The target is an isochorismatase-like domain-containing protein, and the binder is an antibody Fv.

Target sequence: MAIPTISPYPMPQQGDLPENTARWTVDPERAVLLIHDMQRYFLQPFPADESPVTELVANVTLLRQRAAELAVPVVYTAQPGGMTPEQRGLLADFWGPGMTPSPEDRQVVDPIRPTEGDLVLTKWRYSAFHRTALLESMCEQGRDQLIVCGVYAHVGVMATALDAYTHDVQPFLVGDAVADFTLEYHRLALTYVAERCGMAVTTKAVLADLD

Starting heavy and light chains: VH: DVQLQESGPSLVKPSQTLSLTCSVTGDSIERGIWSWIRKFPGNRLEYMGYVVYGGITDYNPSLKSRISITRDTSKNQYYLDLNSVTTEDTATYYCANRPFAYWGQGTLVTVSA VL: DIVLTQSPATLSVTPGNSVSLSCRASQSIRRILHWYQQKSHESPRLLIKFASKSVSGIPSRFSGSGSGTDFTLSINSVETEDFGMYFCQQDRISDVTFGGGTKLEIK

Here is the predicted structure of the unmutated complex.
């Protein structure tokens, strides 16, 4: 019940993305960038120096840098590791015991590590809204757009996008700044979001909108 | 905190490749966006391109047929190669870290026969 | 491509006086414009970011204004150390460009 072995697959590019039903544009005054579960534990199953993980980290680097430059809030989620049975709940049935509290598991990968002043939310379930201050923080700032990147596209990323939609927050799933167990699962997340609850976009499209 | 230093030859012959090194201290080049910028005689600045995590690059379209920006993370260095140079490539070359608050000292490269 | 046009090309000023330097963009860049100073044989130094935001360590006599296509760098009470080149720069992805510069020189 652990994370499956992941083989390299090509990162989807602009021409690979599904058509969006929504016609939203990212606005730097409305947006929050969510860097979802980019922890060592979750990225280690990817073959090093291969697609999609290489592009994933590069594109998150570009997004994070630009968001910081434009004062778009940057929020991380990270699982705490070492959850008790009560804390882990049903996750154990699908994923086993999960990560340890060791820095080798818990830390966000160094190229995109949080800086002082970044908000880091403890992640408990698939949705980044569940048992976190994410929605309250966004409402207090008058921000109703969520730019979502990170792992895994069809699990926590997709669940977070759907939950954002349910709260009338416009989710933008950055299709070349997410990754998954297979290209098929990656595409499943993109199609679901584009057709039902948000927009699937590229890193370049997000950056162009922010500018 | 972050320090950048250009190195390489000061004289290159036309039609050859201009090759420069930027040595970075105070942070890892695995983090951030690492750029090359040049200043021509007459004080015109031109952005050339960047390299980011995994060796992923983006280049000024006017140069993309001739430019290569690479890196070696074990040495914490990144590199500029500019092919098929002419005397019009004579400039002071800078390495810089985005958001361009940190620049190297610059190195003048003269292209002449 | 976004073209940045700086004017005047050269500005002569007596120390103690105030000056304004212009940068015009060929299309809107919102507030994504930065100002740099470069003295002879030195690297560029960032003065103002995002049209009007201050940079740590830069004297308060430097200020910036503008948005869209028209931007201004103001230097109140120019000091002798302020003479040199001034560049504006816009920072769009894959389209970073610099203005042609304004030389600030002693009158």
């Amino acid at each position: 019940m652990a994370i499956p072995t992941i083989s390299p697959y090509p990162m989807p590019q602009q021409g690979d993305l599904p058509e969006n039903t929504a016609r939203w544009t990212v606005d730097p005054e409305r947006a929050v960038l969510l860097i979802h579960d980019m922890q060592r534990y979750f990225l280690q199953p990817f073959p090093a120096d291969e697609s999609p993980v290489t592009e994933l980290v590069a594109n998150v680097t570009l997004l994070r840098q630009r968001a910081a430059e434009l004062a778009v809030p940057v929020v991380y989620t990270a699982q705490p590791g070492g959850m008790t049975p009560e804390q882990r709940g049903l996750l154990a049935d699908f994923w086993g015991p999960g990560m340890t509290p060791s820095p080798e598991d818990r830390q966000v990968v160094d190229p995109i590590r949080p800086t002082e002043g970044d908000l880091v939310l403890t992640k408990w379930r698939y949705s980044a809204f569940h048992r976190t201050a994410l929605l309250e923080s966004m409402c207090e700032q008058g921000r109703d757009q969520l730019i979502v990147c990170g792992v895994y596209a069809h699990v926590g990323v997709m669940a977070t996008a759907l939950d954002a939609y349910t709260h009338d927050v416009q989710p933008f799933l950055v299709g070349d700044a997410v990754a998954d167990f297979t290209l098929e699962y990656h595409r499943l997340a993109l199609t679901y979001v584009a057709e039902r609850c948000g927009m699937a976009v590229t890193t370049k499209a997000v950056l162009a909108d922010l500018d | 905190d972050v320090q950048l230093q250009e190195s390489g030859p000061s004289l290159v012959k036309p039609s050859q490749t201009l090759s420069l090194t930027c040595s970075v201290t105070g942070d890892s080049i695995e983090r951030g966006i690492w750029s090359w910028i040049r200043k021509f005689p007459g004080n015109r600045l031109e952005y050339m391109g960047y390299v980011v995590y995994g060796g992923i690059t983006d280049y000024n379209p006017s140069l993309k047929s001739r430019i290569s920006i690479t890196r070696d993370t074990s040495k914490n260095q990144y590199y500029l190669d500019l092919n098929s140079v002419t005397t019009e490539d004579t400039a002071t070359y800078y390495c810089a870290n985005r958001p361009f608050a940190y620049w190297g000292q610059g190195t003048l490269v003269t292209v002449s026969a | 491509d976004i073209v940045l046009t700086q004017s005047p090309a050269t500005l002569s000023v007596t120390p103690g006086n105030s000056v304004s330097l212009s940068c015009r963009a060929s299309q809107s860049i919102r507030r994504i414009l930065h100002w740099y100073q470069q003295k002879s044989h030195e690297s560029p130094r960032l003065l103002i970011k995002f049209a009007s935001k201050s940079v740590s360590g830069i004297p308060s006599r430097f200020s910036g204004s503008g948005s869209g296509t028209d931007f201004t760098l103001s230097i109140n009470s120019v000091e002798t150390e302020d003479f040199g080149m001034y560049f504006c720069q816009q920072d769009r992805i894959s389209d970073v460009t610099f203005g042609g510069g304004t030389k600030l020189e002693i009158k």

The site centres on a helical stretch of the target from T54 to L70, flanked by a loop around P111 and by the C-terminal end, L207 to D211. Numbering is sequential along each chain. All structures and outcomes here come from computation, with nothing measured at the bench.

## Heavy E30 and I56

If heavy E30→Y and I56→Y are introduced, predicted binding weakens sharply. Heavy E30 only grazes the target's P111 from CDR-H1, while I56 in CDR-H2 rests on target T54 and A58. Tyrosine may be too bulky there, but the mutant has no reliable pose, and neither swap can be singled out.

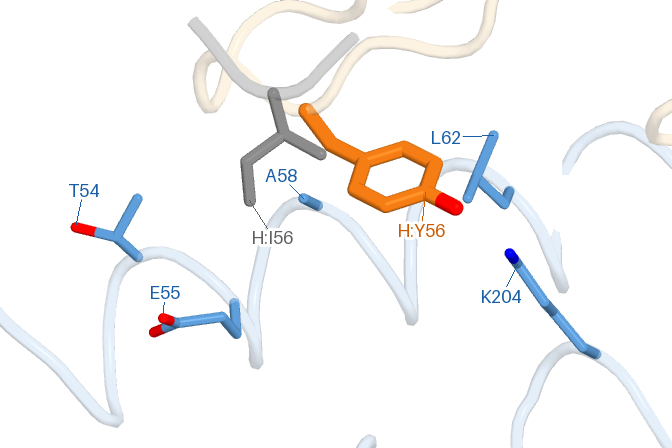
Heavy I56→Y overlaid on the earlier pose near target T54, E55 and A58, with the old side chain gray, the new one orange and target residues blue. Here and below, any dashes link polar atoms that lie close in one sampled model; a bond that most other predictions lack is treated as absent in the text.

## Heavy I33

If heavy I33→F is made, the Fv is predicted to bind far worse. This CDR-H1 isoleucine lies against target L62 and Q65. With phenylalanine the complex cannot be placed confidently, which suggests that a rigid ring does not fit against this part of the helix.

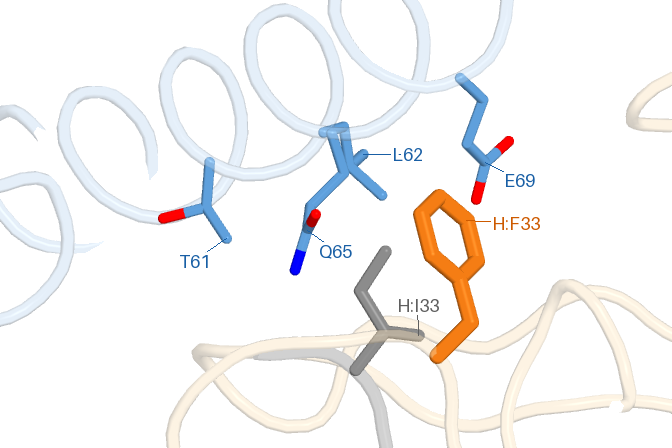
Heavy I33→F beside target T61, L62 and Q65.

## Heavy Y50 and light R92

The next mutant pairs heavy Y50→D with light R92→M, and its modelled binding is much weaker than the current lead's. Heavy Y50 in CDR-H2 covers target L62, and light R92 in CDR-L3 leans on target D211. Neither replacement holds a steady contact. Aspartate is a poor partner for leucine, and methionine drops a positive charge near an acid, so either could be responsible.

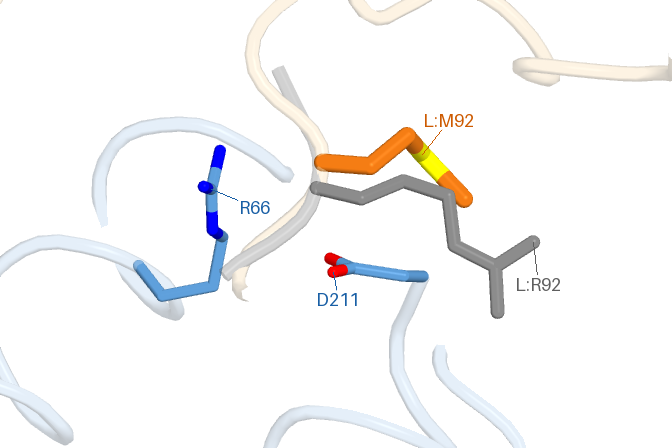
Light R92→M with target R66 and D211.

## Heavy Y50

With heavy Y50→F, the Fv is expected to bind more tightly. The ring stays on target L62, so that contact apparently needs no hydroxyl. Elsewhere, light R30 picks up target P28, while light R30 and I32 stop packing against target D211. These shifts do not clearly explain the gain. The mutant becomes the current lead.

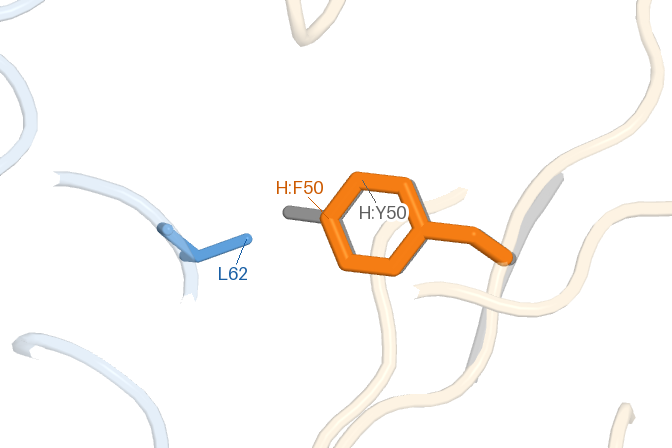
Heavy Y50→F against target L62.

## Heavy G54 and light I93

Given heavy G54→N and light I93→R, we would expect greatly diminished binding. Heavy G54 in CDR-H2 just brushes target T54, and light I93 in CDR-L3 sits on target L207. No dependable pose emerges. Arginine would bring charge to a hydrophobic contact near target R66, though losing glycine's flexibility could also matter.

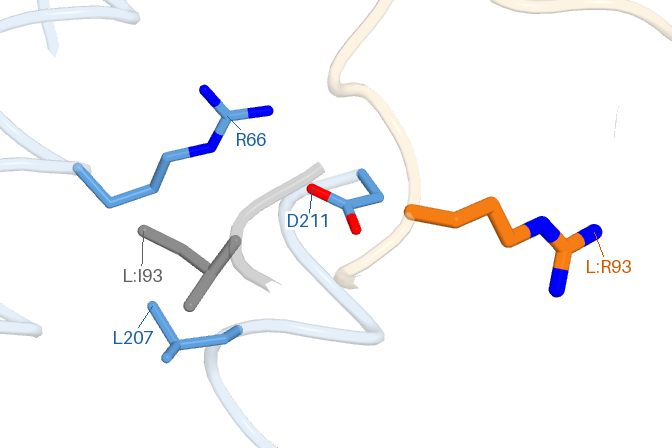
Light I93→R overlaid on the earlier pose near target R66, L207 and D211.

## Light I32

Introducing light I32→L improves predicted binding. This CDR-L1 side chain trades its contact with target L70 for one with target D211. Light I93 also gains a backbone hydrogen bond to that aspartate, and heavy V52 reaches target L62. Moving the branch point outward plausibly lets the Fv settle more snugly. This mutant is now the current lead.

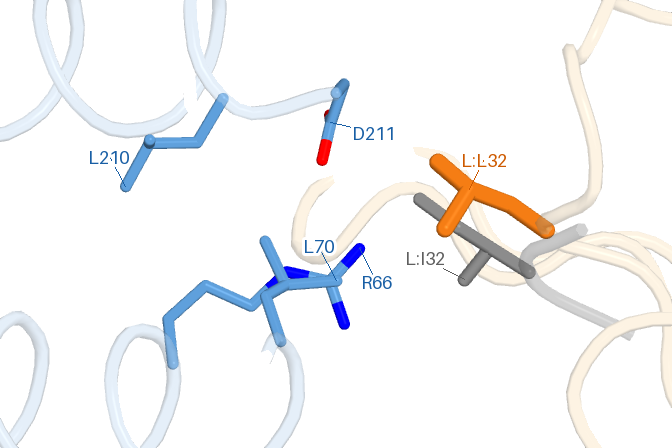
Light I32→L among target L70, L210 and D211.

## Light I93

If light I93→L is made, the Fv is predicted to bind about equally well. Leucine keeps the contact with target L207 but gives up isoleucine's packing on target R66 and the backbone hydrogen bond to D211. The hydrophobic contact therefore seems the more important part. The current lead keeps isoleucine.

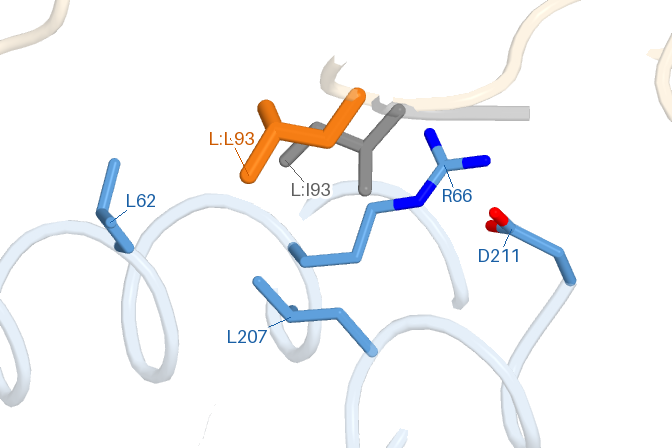
Light I93→L beside target R66, L207 and D211.

## Light L32

For the light L32→Q mutant, computed binding is far weaker than that of the current lead. Glutamine leaves target D211, lies against L70 and hydrogen-bonds to the backbone of L210. Meanwhile light R30 and I93 both lose hydrogen bonds to target D211. The new bond probably cannot repay that disruption and the cost of stripping water from an amide.

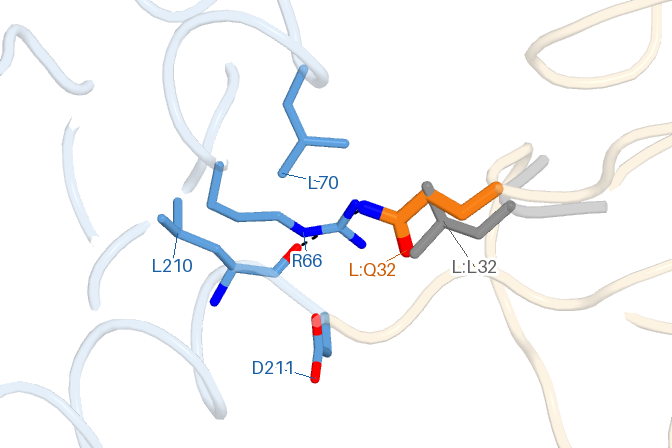
Light L32→Q among target L70, L210 and D211.

## Heavy I56 and light F50

With heavy I56→E and light F50→I, the Fv is expected to bind much less tightly. In the current lead, heavy I56 touches target T54, E55 and A58, and light F50 in CDR-L2 covers target E69 and L70. The mutant's pose is uncertain. Repulsion from target E55 and loss of the broad aromatic face are both plausible causes.

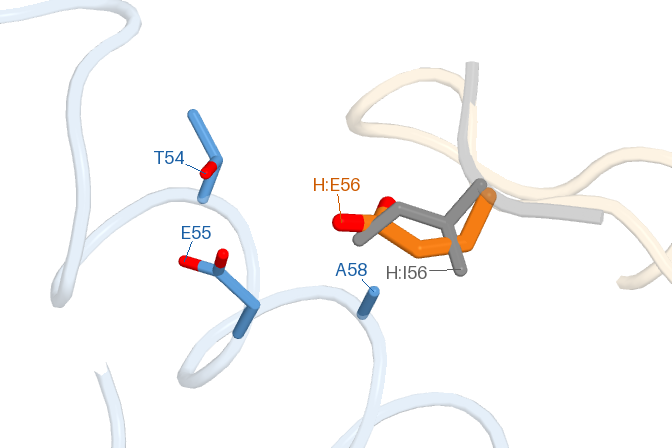
Heavy I56→E near target T54, E55 and A58.

## Heavy I33 and light R92

Given heavy I33→V and light R92→K, the model expects weaker binding. The shorter valine keeps target Q65 but no longer reaches L62, while lysine stays on target D211 as arginine did. Heavy R98 also loses its packing on target Q65, and light I93 its packing on target R66. I suspect the valine, although the pairing prevents a firm assignment.

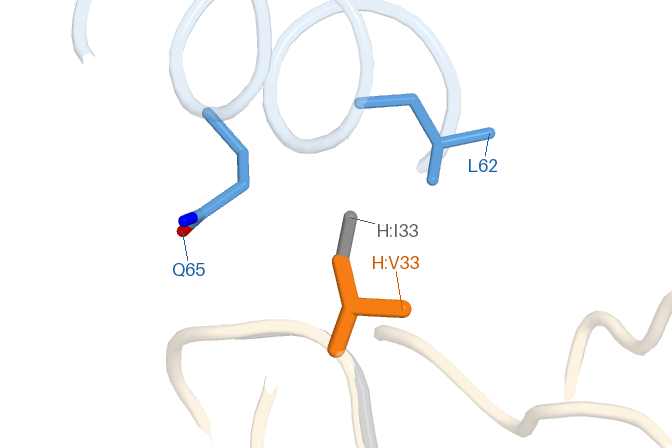
Heavy I33→V beside target L62 and Q65.

## Heavy E30 and F50

If heavy E30→D and F50→Y are introduced, predicted binding improves. Aspartate grazes target P111 much as glutamate did, and the restored tyrosine still covers target L62. The new feature is a salt bridge from neighbouring heavy R31 to target D110. The shorter acid may free that arginine, but neither swap is tested alone in this background. Both pass into the current lead.

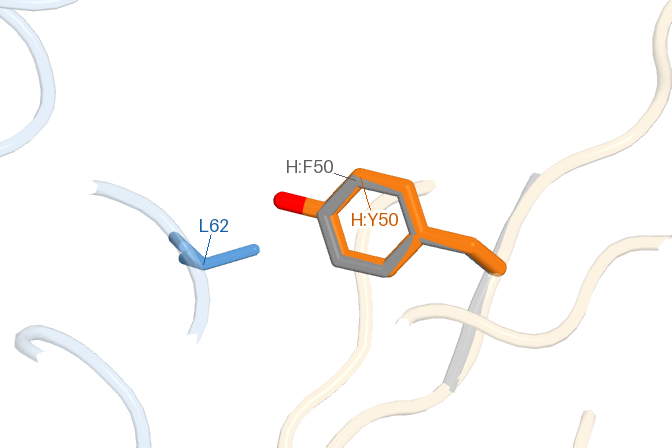
Heavy F50→Y against target L62.

## Light R92

If light R92→H is made, modelled binding is about the same. Histidine rests on target D211 just as arginine does. Since histidine is mostly neutral, this contact seems not to need a full positive charge. Arginine stays in the current lead.

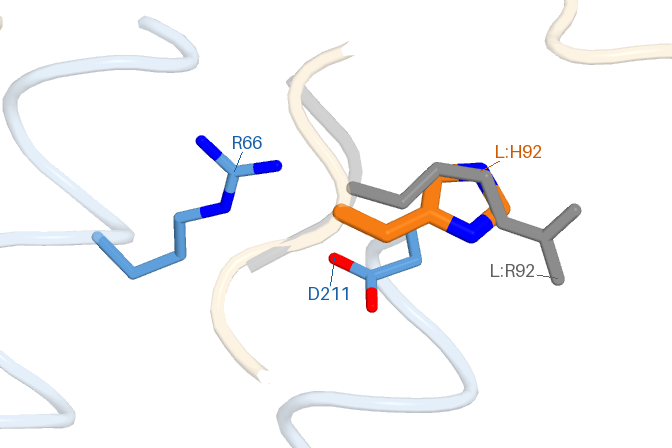
Light R92→H with target R66 and D211.

## Heavy Y53

The heavy Y53→W mutant has weaker predicted binding than the current lead. Tyrosine in CDR-H2 spans target V57, A58 and P111, whereas tryptophan exchanges A58 for T54. The salt bridge from heavy R31 to target D110 disappears too. The larger ring probably sits less well between helix and loop.

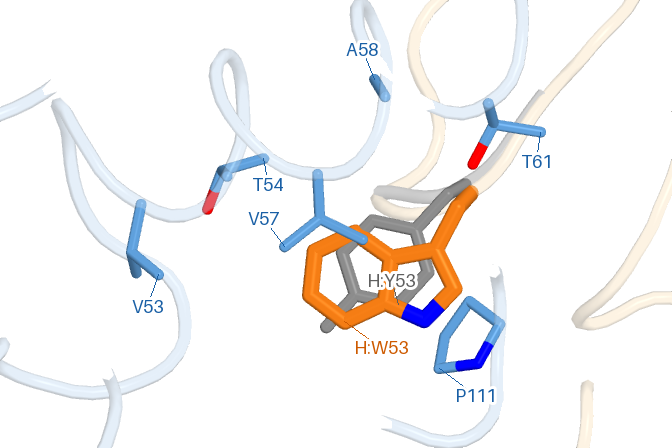
Heavy Y53→W among target T54, V57, A58 and P111.

## Light D91

With light D91→N, the Fv is expected to bind less tightly. This CDR-L3 residue keeps its backbone hydrogen bond to target R66 but loses the salt bridge, apparently worth more than relief from repulsion by target E69. Contacts shift widely: light R30 pairs with target E29, light R92 makes a backbone hydrogen bond to target R66, and light L32 moves from target D211 to L70. Heavy R31 loses its bridge to target D110, and heavy P99 leaves target E69.

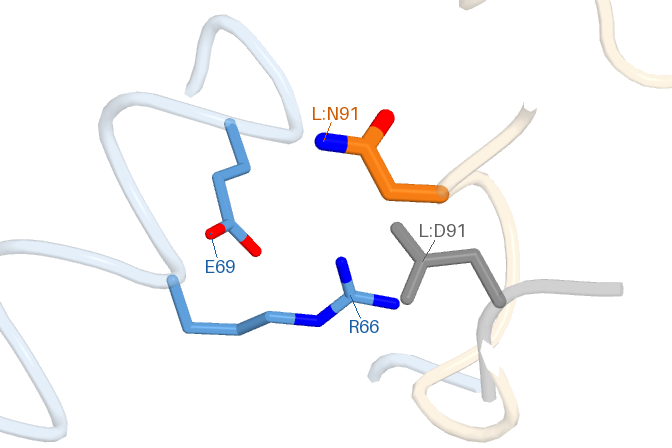
Light D91→N with target R66 and E69.

## Heavy R31

Given heavy R31→F, the model expects a large drop in binding. Phenylalanine still lies against target D110, P111 and R113, but cannot form the salt bridge to D110, and heavy P99 slips off target E69. Packing alone seems insufficient on this charged loop, even with the repulsion from target R113 removed.

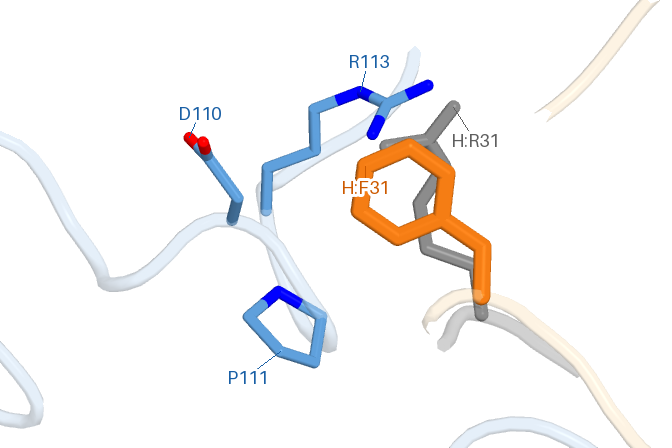
Heavy R31→F against target D110, P111 and R113.

## Heavy R98

If heavy R98→G is introduced, predicted binding falls steeply. This CDR-H3 arginine forms a salt bridge with target E69, despite the like charge of target R66 nearby. Glycine makes no lasting contact and may also loosen the loop. Light R30 gains packing on target D211, which evidently does not compensate.

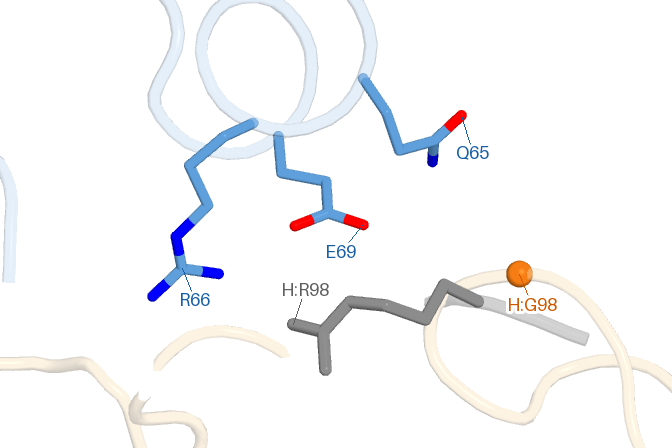
Heavy R98→G near target Q65, R66 and E69.

## What the target wants

The best design differs from the start by heavy E30→D and light I32→L, with heavy position 50 back at tyrosine. Its modelled interface is confident, and it is predicted to bind far better than the starting Fv.

Final heavy and light chains: VH: DVQLQESGPSLVKPSQTLSLTCSVTGDSIDRGIWSWIRKFPGNRLEYMGYVVYGGITDYNPSLKSRISITRDTSKNQYYLDLNSVTTEDTATYYCANRPFAYWGQGTLVTVSA VL: DIVLTQSPATLSVTPGNSVSLSCRASQSIRRLLHWYQQKSHESPRLLIKFASKSVSGIPSRFSGSGSGTDFTLSINSVETEDFGMYFCQQDRISDVTFGGGTKLEIK

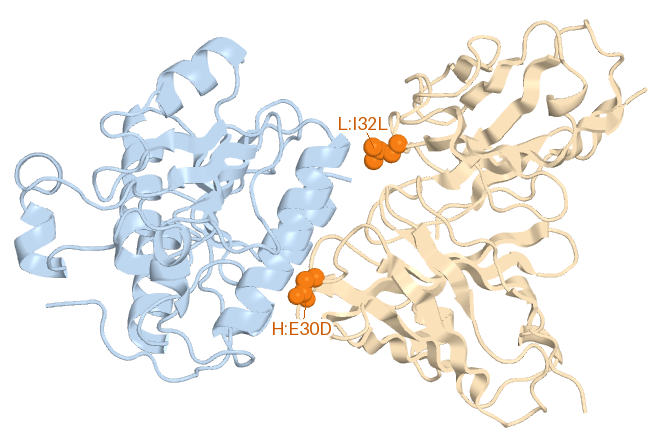
The final complex, with the target pale blue, the binder pale orange and the side chains that differ from the start as orange spheres.

The predictions favor complementary charges at heavy R31, heavy R98 and light D91, facing target D110, E69 and R66 respectively. Each has a like charge nearby, yet neutral replacements fare worse.

Along the helix they favor well-fitted hydrophobic side chains: isoleucine at heavy 33 and tyrosine or phenylalanine at heavy 50, both on target L62, and tyrosine at heavy 53 between helix and loop. Heavy I56 and light F50 are sensible to keep, though they are changed only alongside other swaps.

At the target's C-terminal end, the preference is for leucine at light 32 and isoleucine or leucine at light 93, while light 92 accepts arginine or histidine. The predictions argue against extra bulk at heavy 33 or 53, glutamine at light 32, and giving up any of those salt bridges.